# Minibinder variants against a poppy PRORP domain-containing protein

The target was the pentacotripeptide-repeat region of a PRORP domain-containing protein from Papaver somniferum.

Target sequence: MEGRGISANIGMYSILICGYCKAGKLEDARKLFNEISSKGLAPDVVTYTTMIDGFLRRKMLSAANKLIIEMEEKGCLPDARTYDTIIKGFFIAKETDKALHYLVKMREKEFVPCDSVVSLLTNELKNL

Starting binder sequence: DDDDDDDDDDYFYRIIDAVIWALFRSLSDEERERKDRDIRKIRKKFGGKKSLKKIIKDIIKIFQ

In silico complex, binder last:
């Protein structure tokens, strides 16, 4: 990026991180995410959500949980898409207690869950 | 020791309320009224000391 005379920005990092996550190259995505602060930038909500999604899809639940906590501690507030991502990821990973914890938080923040969250909730909870 | 039971009960009801809230999110006002009556009946039975699993299953059945 720097070799083209254009400074990297947080949007460029989010796109690259998403691309690596989709390609199954989670360590490359993690490396770019960690590089953000060394460039004098801070991850935004989209960048955090993308990385959390990548961890959850790979069942890396401890890493996802640490990043969710870091996001809040840094004052980067989860939005509706972030909560949808977290809840879906934990339901799919069969971490029902975790998924319900974030559903409670989502309601407290007055965000509305998307259709896929409701479908997963129905399917996962009927088999409790 | 038993003081922890009150905190667990509060979280228990917050989970139930969140599940109900999520299931109701796309319903019309009329659909909400019909299902709300059924859910109030389930809430009255909480005094029977049902497990969280059983209560959630009863709620899910209303939407099936």
């Amino acid at each position: 990026m720097e070799g083209r005379g254009i400074s990297a920005n947080i949007g460029m990092y989010s796109i690259l991180i998403c691309g690596y996550c989709k390609a199954g190259k989670l360590e490359d995505a993690r490396k770019l995410f960690n590089e953000i602060s060394s460039k004098g930038l801070a991850p935004d909500v989209v960048t955090y959500t993308t990385m959390i999604d990548g961890f959850l899809r790979r069942k890396m639940l401890s890493a996802a949980n640490k990043l969710i906590i870091e996001m809040e501690e840094k004052g980067c507030l989860p939005d509706a898409r972030t909560y949808d991502t977290i809840i879906k990821g934990f339901f799919i990973a069969k971490e029902t207690d975790k998924a319900l914890h974030y559903l409670v938080k989502m309601r407290e923040k007055e965000f509305v869950p998307c259709d896929s969250v409701v479908s997963l909730l129905t399917n996962e909870l009927k088999n409790l | 020791d038993d003081d922890d039971d009150d905190d667990d009960d509060d979280y228990f009801y917050r989970i139930i309320d969140a599940v109900i809230w999520a299931l109701f999110r796309s319903l019309s006002d009329e659909e909400r009224e019909r299902k709300d009556r059924d859910i109030r009946k389930i809430r009255k039975k909480f005094g029977g000391k049902k497990s969280l699993k059983k209560i959630i299953k009863d709620i899910i059945k209303i939407f099936q």

All structures and effects on binding were computed by modelling the interface, and none was measured.

## Binder helices 1 and 3 and the target leucines

In comparison to the starting design, the binder carrying Leu23Lys + Gln64Leu showed a large predicted loss of affinity. No reliable complex emerged, and the starting design remained the incumbent, the best design so far. Binder Leu23, in helix 1, had rested against target Leu121, while the terminal Gln64 only grazed target Lys126. A charge placed against a leucine is a plausible cause, although the two changes were not separated.

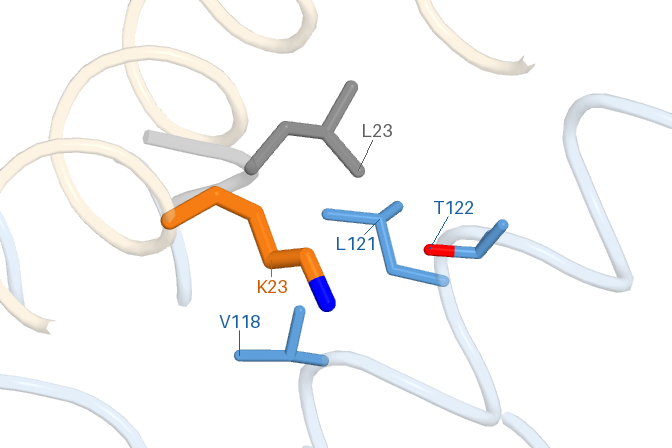
Leu23Lys near target Val118, Leu121 and Thr122, with the old side chain in gray, the new one in orange and target residues in blue. Throughout, dashed lines are the polar contacts of just the one model drawn; some don't hold up in repeat predictions, and the text doesn't count them.

For the binder carrying Tyr11Asp + Ala18Gly + Val19Tyr + Ile56Met, predicted association was strongly disfavored relative to the incumbent. The variant could not be placed with confidence and was dropped. Binder Ala18 had lain against target Leu103 and Val104, Val19 against target Leu125, and Ile56 against target Leu125 and Leu128, while Tyr11 brushed target His101. Glycine removes nonpolar surface and destabilizes helices, and tyrosine needs far more room than valine. Either could have disrupted this hydrophobic patch.

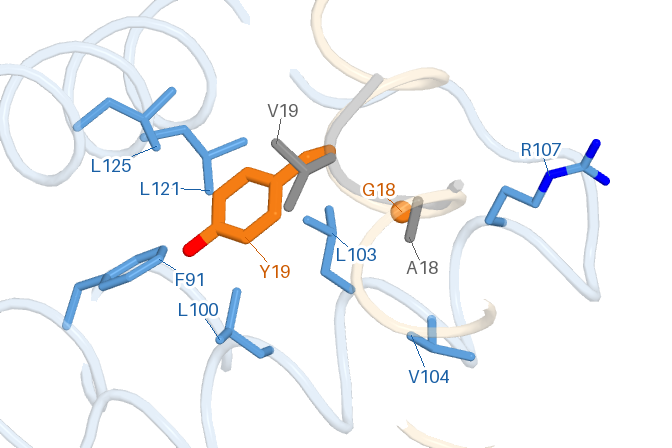
Val19Tyr and Ala18Gly with target residues including Leu100, Leu103, Val104, Leu121 and Leu125.

In silico, the Ile56Leu variant's affinity improved over the incumbent, and the change was carried forward. The new leucine, in binder helix 3, kept the contact with target Leu125 and gave up the one with target Leu128, so the contacts did not explain the gain. Leucine suits a helix better than the β-branched isoleucine, which may have helped.

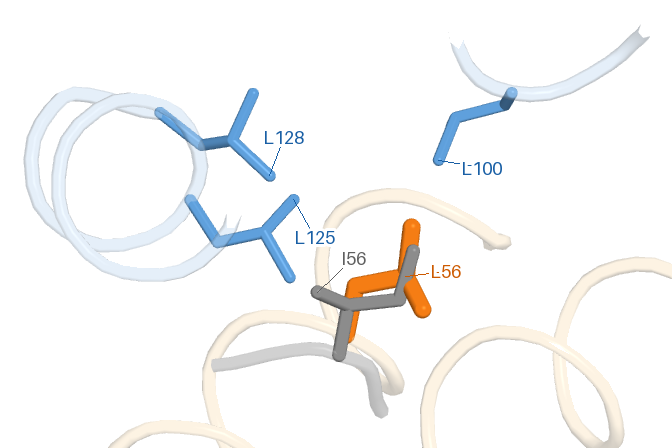
Ile56Leu with target Leu100, Leu125 and Leu128.

## The target loop and its flanking helices

Predicted binding after Trp21Tyr + Ser26His + Lys53Tyr + Ile60Val was better than that of the incumbent, and all four changes were kept. In binder helix 1, Trp21 had spread across target Leu103, Met106, Arg107, Phe111 and Pro113. The smaller Tyr21 lay against target Arg107 and Val112 and hydrogen-bonded to the backbone of Glu110 in the target loop. Binder His26 just reached target Asp115, where serine had made no lasting contact.

In binder helix 3, Tyr53 retained the lysine's contact with target Leu128, added target Thr96 and formed a hydrogen bond with target Asp97. Val60 stayed on target Leu125 but lost target Thr122 and Lys126. Elsewhere, binder Asp17 gained a salt bridge with target Arg107, while some nonpolar contacts lapsed, including that of binder Leu23 with target Leu121. Tyrosine may suit sites where nonpolar surface borders a polar group, but no single change could be credited.

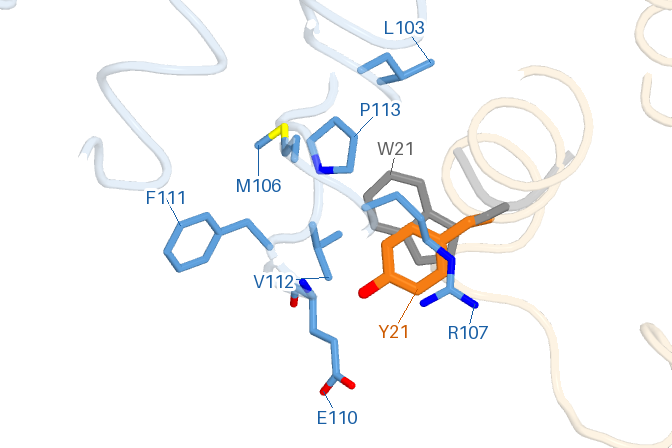
Trp21Tyr with target Leu103, Met106, Arg107 and the loop from Glu110 to Pro113.

When checked in silico, Asp17Tyr + Tyr21Phe + Arg25Leu + Leu56Tyr looked like a major downgrade. No dependable binding mode was found, and the incumbent stood. The changes removed the groups behind three polar interactions: the salt bridge from binder Asp17 to target Arg107, the hydrogen bond from binder Tyr21 to the target Glu110 backbone, and the salt bridge from binder Arg25 to target Asp115. They also put a bulky ring where binder Leu56 had met target Leu125. The share of each was unresolved.

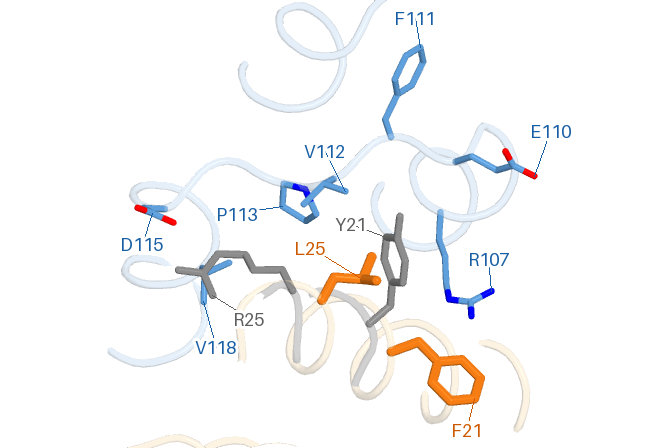
Tyr21Phe and Arg25Leu with target Arg107, the loop from Glu110 to Pro113, Asp115 and Val118.

The modelled complex of the target and the binder bearing Val19Met was likely looser than with the incumbent, and the change was discarded. Met19 touched target Leu121 and Leu125 just as valine had, and binder Arg14 even regained contact with target Val104. The contacts therefore did not account for the decline. A long, flexible side chain may fit this site less well than a compact one, which would also agree with the earlier variant containing Val19Tyr.

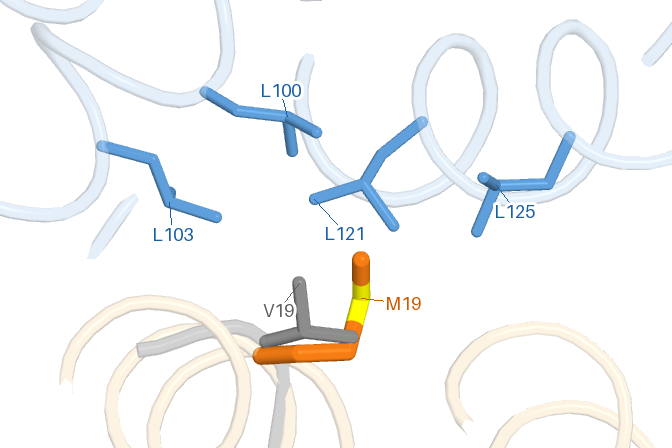
Val19Met with target Leu100, Leu103, Leu121 and Leu125.

In comparison to the incumbent, the binder carrying Ala18Lys + Leu56Tyr showed a large loss of predicted affinity. Its placement was uncertain, and it was set aside. Binder Ala18 had sat against target Leu103, Val104 and Arg107, so a lysine would probably be crowded and lie near a like charge. Tyr56 again replaced a leucine that touched target Leu125. Both variants containing Leu56Tyr fared very poorly, but neither isolated it.

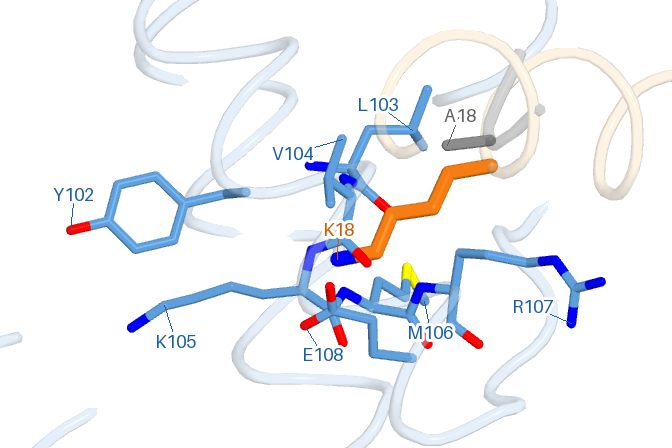
Ala18Lys, with the variant laid onto the earlier design's pose, beside target residues Tyr102 to Glu108.

For the binder carrying Tyr11Lys + Arg25Ser + Phe46Asn + Lys49Ser, computed association was on par with the incumbent, which was retained. Binder position 11 lost its hydrogen bond to target His101. Ser25 gave up the arginine's salt bridge with target Asp115 and only skimmed target Val112, Pro113 and Val118. Binder positions 46 and 49 made no persistent target contact in either form. Meanwhile, binder Ala22 and Leu23 recovered contact with target Leu103 and Leu121, respectively, though a few other contacts lapsed. The two lost polar interactions were apparently dispensable or offset by this rearrangement.

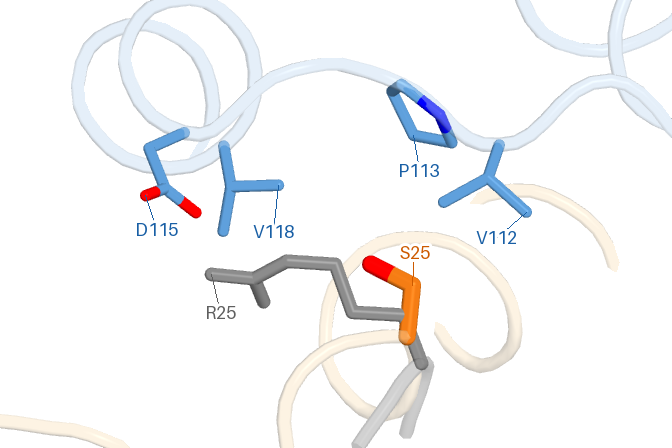
Arg25Ser with target Val112, Pro113, Asp115 and Val118.

In silico, the affinity of the Tyr21Met + Val60Trp variant declined sharply relative to the incumbent, and neither change was kept. Binder Met21 still met target Arg107 but lost target Val112 and, lacking a hydroxyl, the hydrogen bond to the target Glu110 backbone. Binder Trp60 touched target Lys126 as well as Leu125. However, binder Val19 parted from target Leu125, and binder Ala22 from target Pro113. The large indole may have pushed the surfaces apart, or the loss of tyrosine may have loosened the hold on the loop.

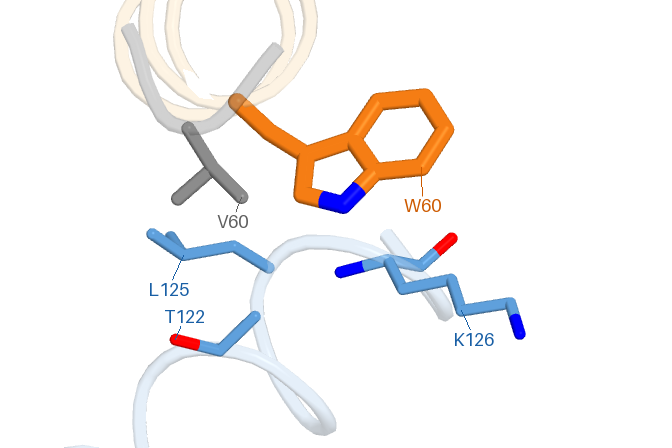
Val60Trp with target Thr122, Leu125 and Lys126.

## The binder's amino terminus and both ends of helix 1

Predicted binding after Asp1Ser was on par with that of the incumbent, and the change was not adopted. Neither residue at the tip of the binder's acidic tail engaged the target steadily, so removing this charge presumably mattered little. A contact appeared elsewhere, between binder Lys57 and target Lys126, without evident benefit.

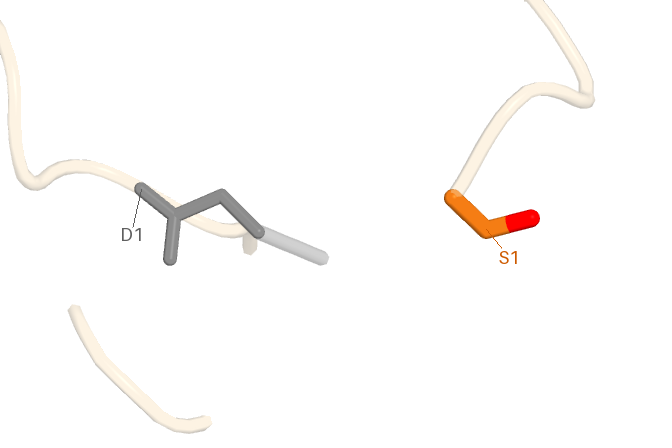
Asp1Ser, with the old binder laid onto the new pose and no target residue close enough to be drawn.

Checked in silico, Arg25His looked like a downgrade, and it was rejected. Binder His25 kept the contact with target Val112 but lost both target Val118 and the salt bridge to target Asp115. The missing salt bridge was probably not the whole explanation, since the variant containing Ser25 had also lacked it and held level. Histidine may take up room beside the loop without supplying the reach or charge of arginine.

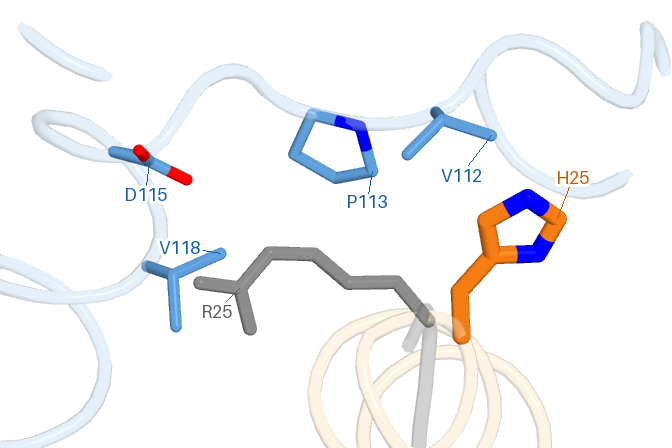
Arg25His with target Val112, Pro113, Asp115 and Val118.

The modelled complex with the binder bearing Arg25Ser + Ile39Val was likely tighter than with the incumbent, and this variant took its place. Ser25 again made only glancing contact with target Val112, Pro113 and Val118. Position 39, in binder helix 2, had no sustained target contact before or after. Binder His26, however, now hydrogen-bonded to the target Pro113 backbone, and binder Leu23 returned to target Leu121, while binder Tyr53 lost target Thr96. A small residue at 25 may have let its neighbors settle closer to the target. Because Arg25Ser had brought no gain in its earlier combination, a contribution from Ile39Val could not be excluded.

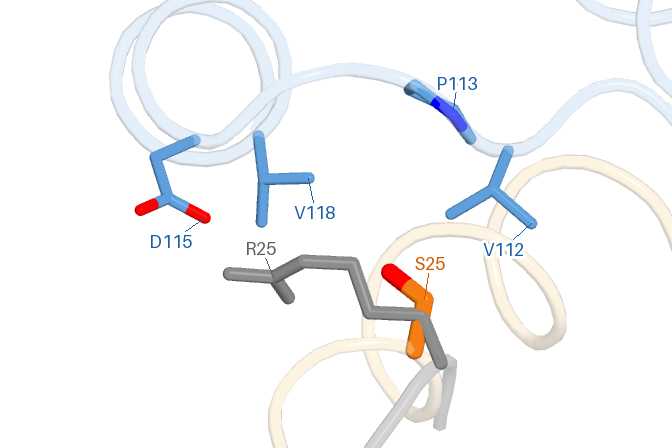
Arg25Ser with the target's Val112, Pro113, Asp115 and Val118.

In comparison to the new incumbent, the binder carrying Phe12Asn showed essentially no change in predicted affinity, and it was not taken further. Although position 12 belongs to binder helix 1, neither side chain held a contact with the target. This probably explains why a large aromatic residue could be exchanged for a small polar one.

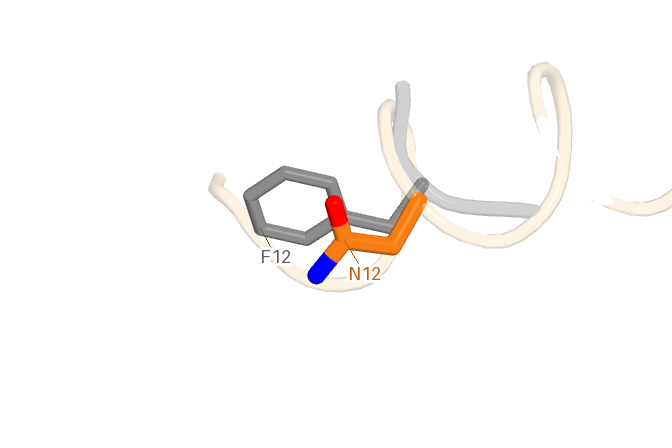
Phe12Asn, with no target residue close enough to be drawn.

For the binder carrying Asp10Ala + Asp38Lys, modelled association was about equal to that of the incumbent, which stayed in place. These positions, in binder helices 1 and 2, made no regular target contact in either design. Removing one negative charge and reversing another away from the interface appeared to be tolerated.

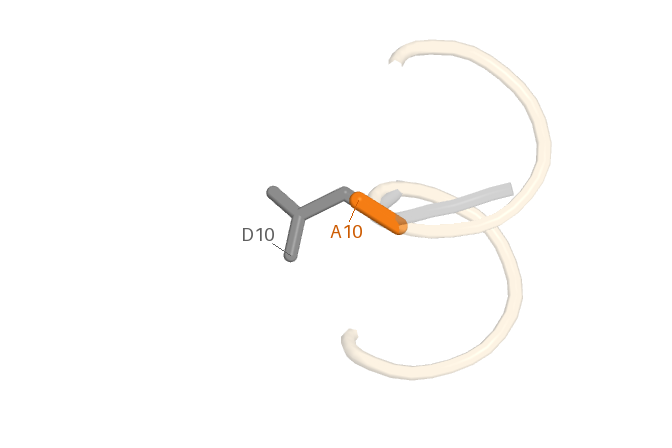
Asp10Ala, with no target residue near enough to be shown.

## Binder helix 3 and the rest of the binding face

In silico, the Asp6Ala + Lys61Ala variant's affinity was on par with the incumbent, so both charged residues were retained. Asp6 lay in the binder's tail and Lys61 in helix 3, next to the interface residue Val60. Neither they nor their alanine replacements engaged the target consistently, in keeping with the neutral result.

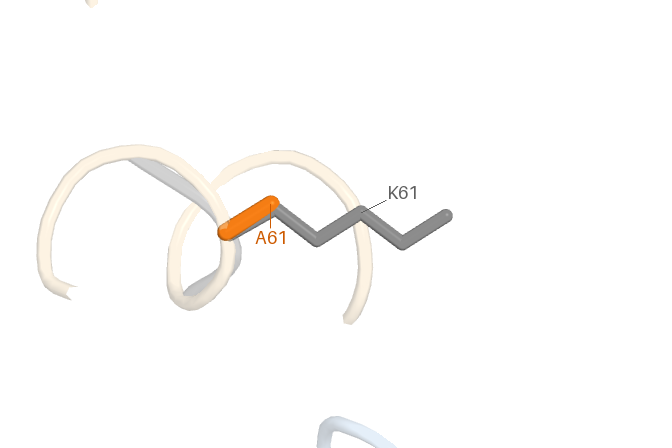
Lys61Ala, with no target residue within drawing distance.

Predicted binding after Tyr11Glu + His26Arg + Arg32Lys + Tyr53Lys was worse than that of the incumbent, and the variant was dropped. Binder Arg26 preserved the histidine's hydrogen bond to the target Pro113 backbone and its contact with target Val118, and formed a salt bridge in place of the hydrogen bond to target Asp115. Binder Lys53 still touched target Leu128 but lost the hydrogen bond to target Asp97. Binder Glu11 grazed target His101 and no longer reached Asp97, while binder position 32 remained out of contact. Losing Tyr53 was a plausible cause, consistent with its arrival in an improved variant, but it was never changed alone.

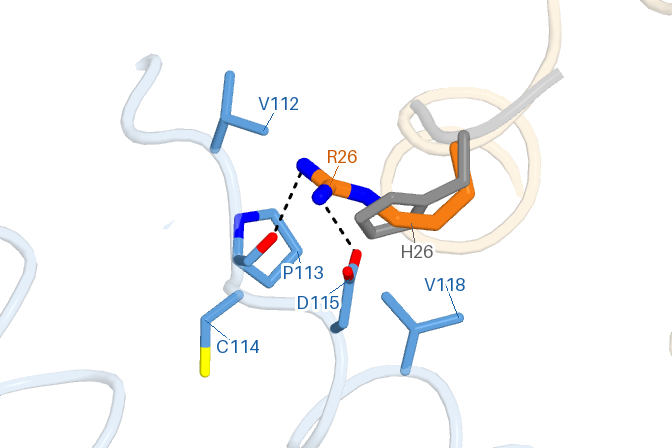
His26Arg with target Val112, Pro113, Cys114, Asp115 and Val118.

When checked in silico, Tyr21Glu + Leu56Val + Lys57Leu + Val60Met looked like a severe downgrade. It yielded no trustworthy complex and was discarded. Glutamate removed the ring that binder Tyr21 had laid against target Arg107 and Val112. In binder helix 3, Leu56 had lightly touched target Leu100 and Leu125, Lys57 had met target Lys126 and hydrogen-bonded to the target Leu128 backbone, and Val60 had nestled against target Thr122, Leu125 and Lys126. A leucine side chain at 57 cannot donate that hydrogen bond, and methionine at 60 needs more space. Both contacting helices were thus probably disturbed.

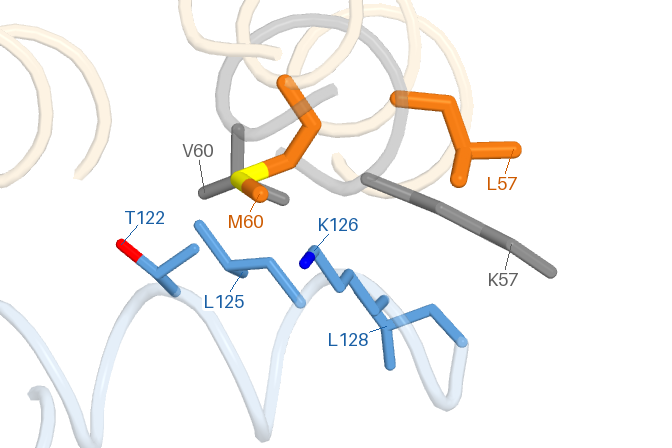
Val60Met and Lys57Leu with target Thr122, Leu125, Lys126 and Leu128.

## The resulting interface

The best design carried Trp21Tyr + Arg25Ser + Ser26His + Ile39Val + Lys53Tyr + Ile56Leu + Ile60Val. It was predicted to bind far better than the starting design, and its interface was modelled with confidence.

Final binder sequence: DDDDDDDDDDYFYRIIDAVIYALFSHLSDEERERKDRDVRKIRKKFGGKKSLYKILKDIVKIFQ

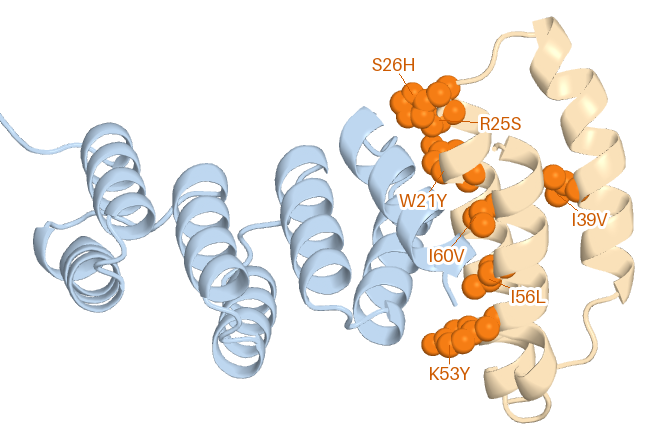
The whole final complex, with the target in pale blue, the binder in pale orange and the side chains that differ from the start as orange spheres.

## What the target favors

The predictions favored compact nonpolar side chains against the target's hydrophobic helical surface. Binder Ile15 covered target Leu100 and Val104, Ala18 met target Leu103 and Val104, Val19 and Leu23 shared target Leu121, and Val19 and Val60 shared target Leu125. Leucine was preferred to isoleucine at binder position 56.

Around this core, the favored design offered hydrogen bonds and complementary charges. Binder Tyr21 and His26 bonded to the target loop backbone at Glu110 and Pro113, with His26 also engaging target Asp115 and binder Ala22 resting on Pro113. Binder Tyr53 bonded to target Asp97, and binder Lys57 to the target Leu128 backbone. Binder Arg14 and Asp17 paired with target Glu108 and Arg107, respectively. Serine served at binder position 25 without a salt bridge.

The predictions argued against methionine at binder position 19 and histidine at 25, each tested alone. Combined changes suggested also avoiding lysine at 18 or 23, glycine at 18, bulky residues at 19, 56 or 60, and replacement of Tyr21 or Tyr53. Changes confined to binder positions outside the interface made little predicted difference.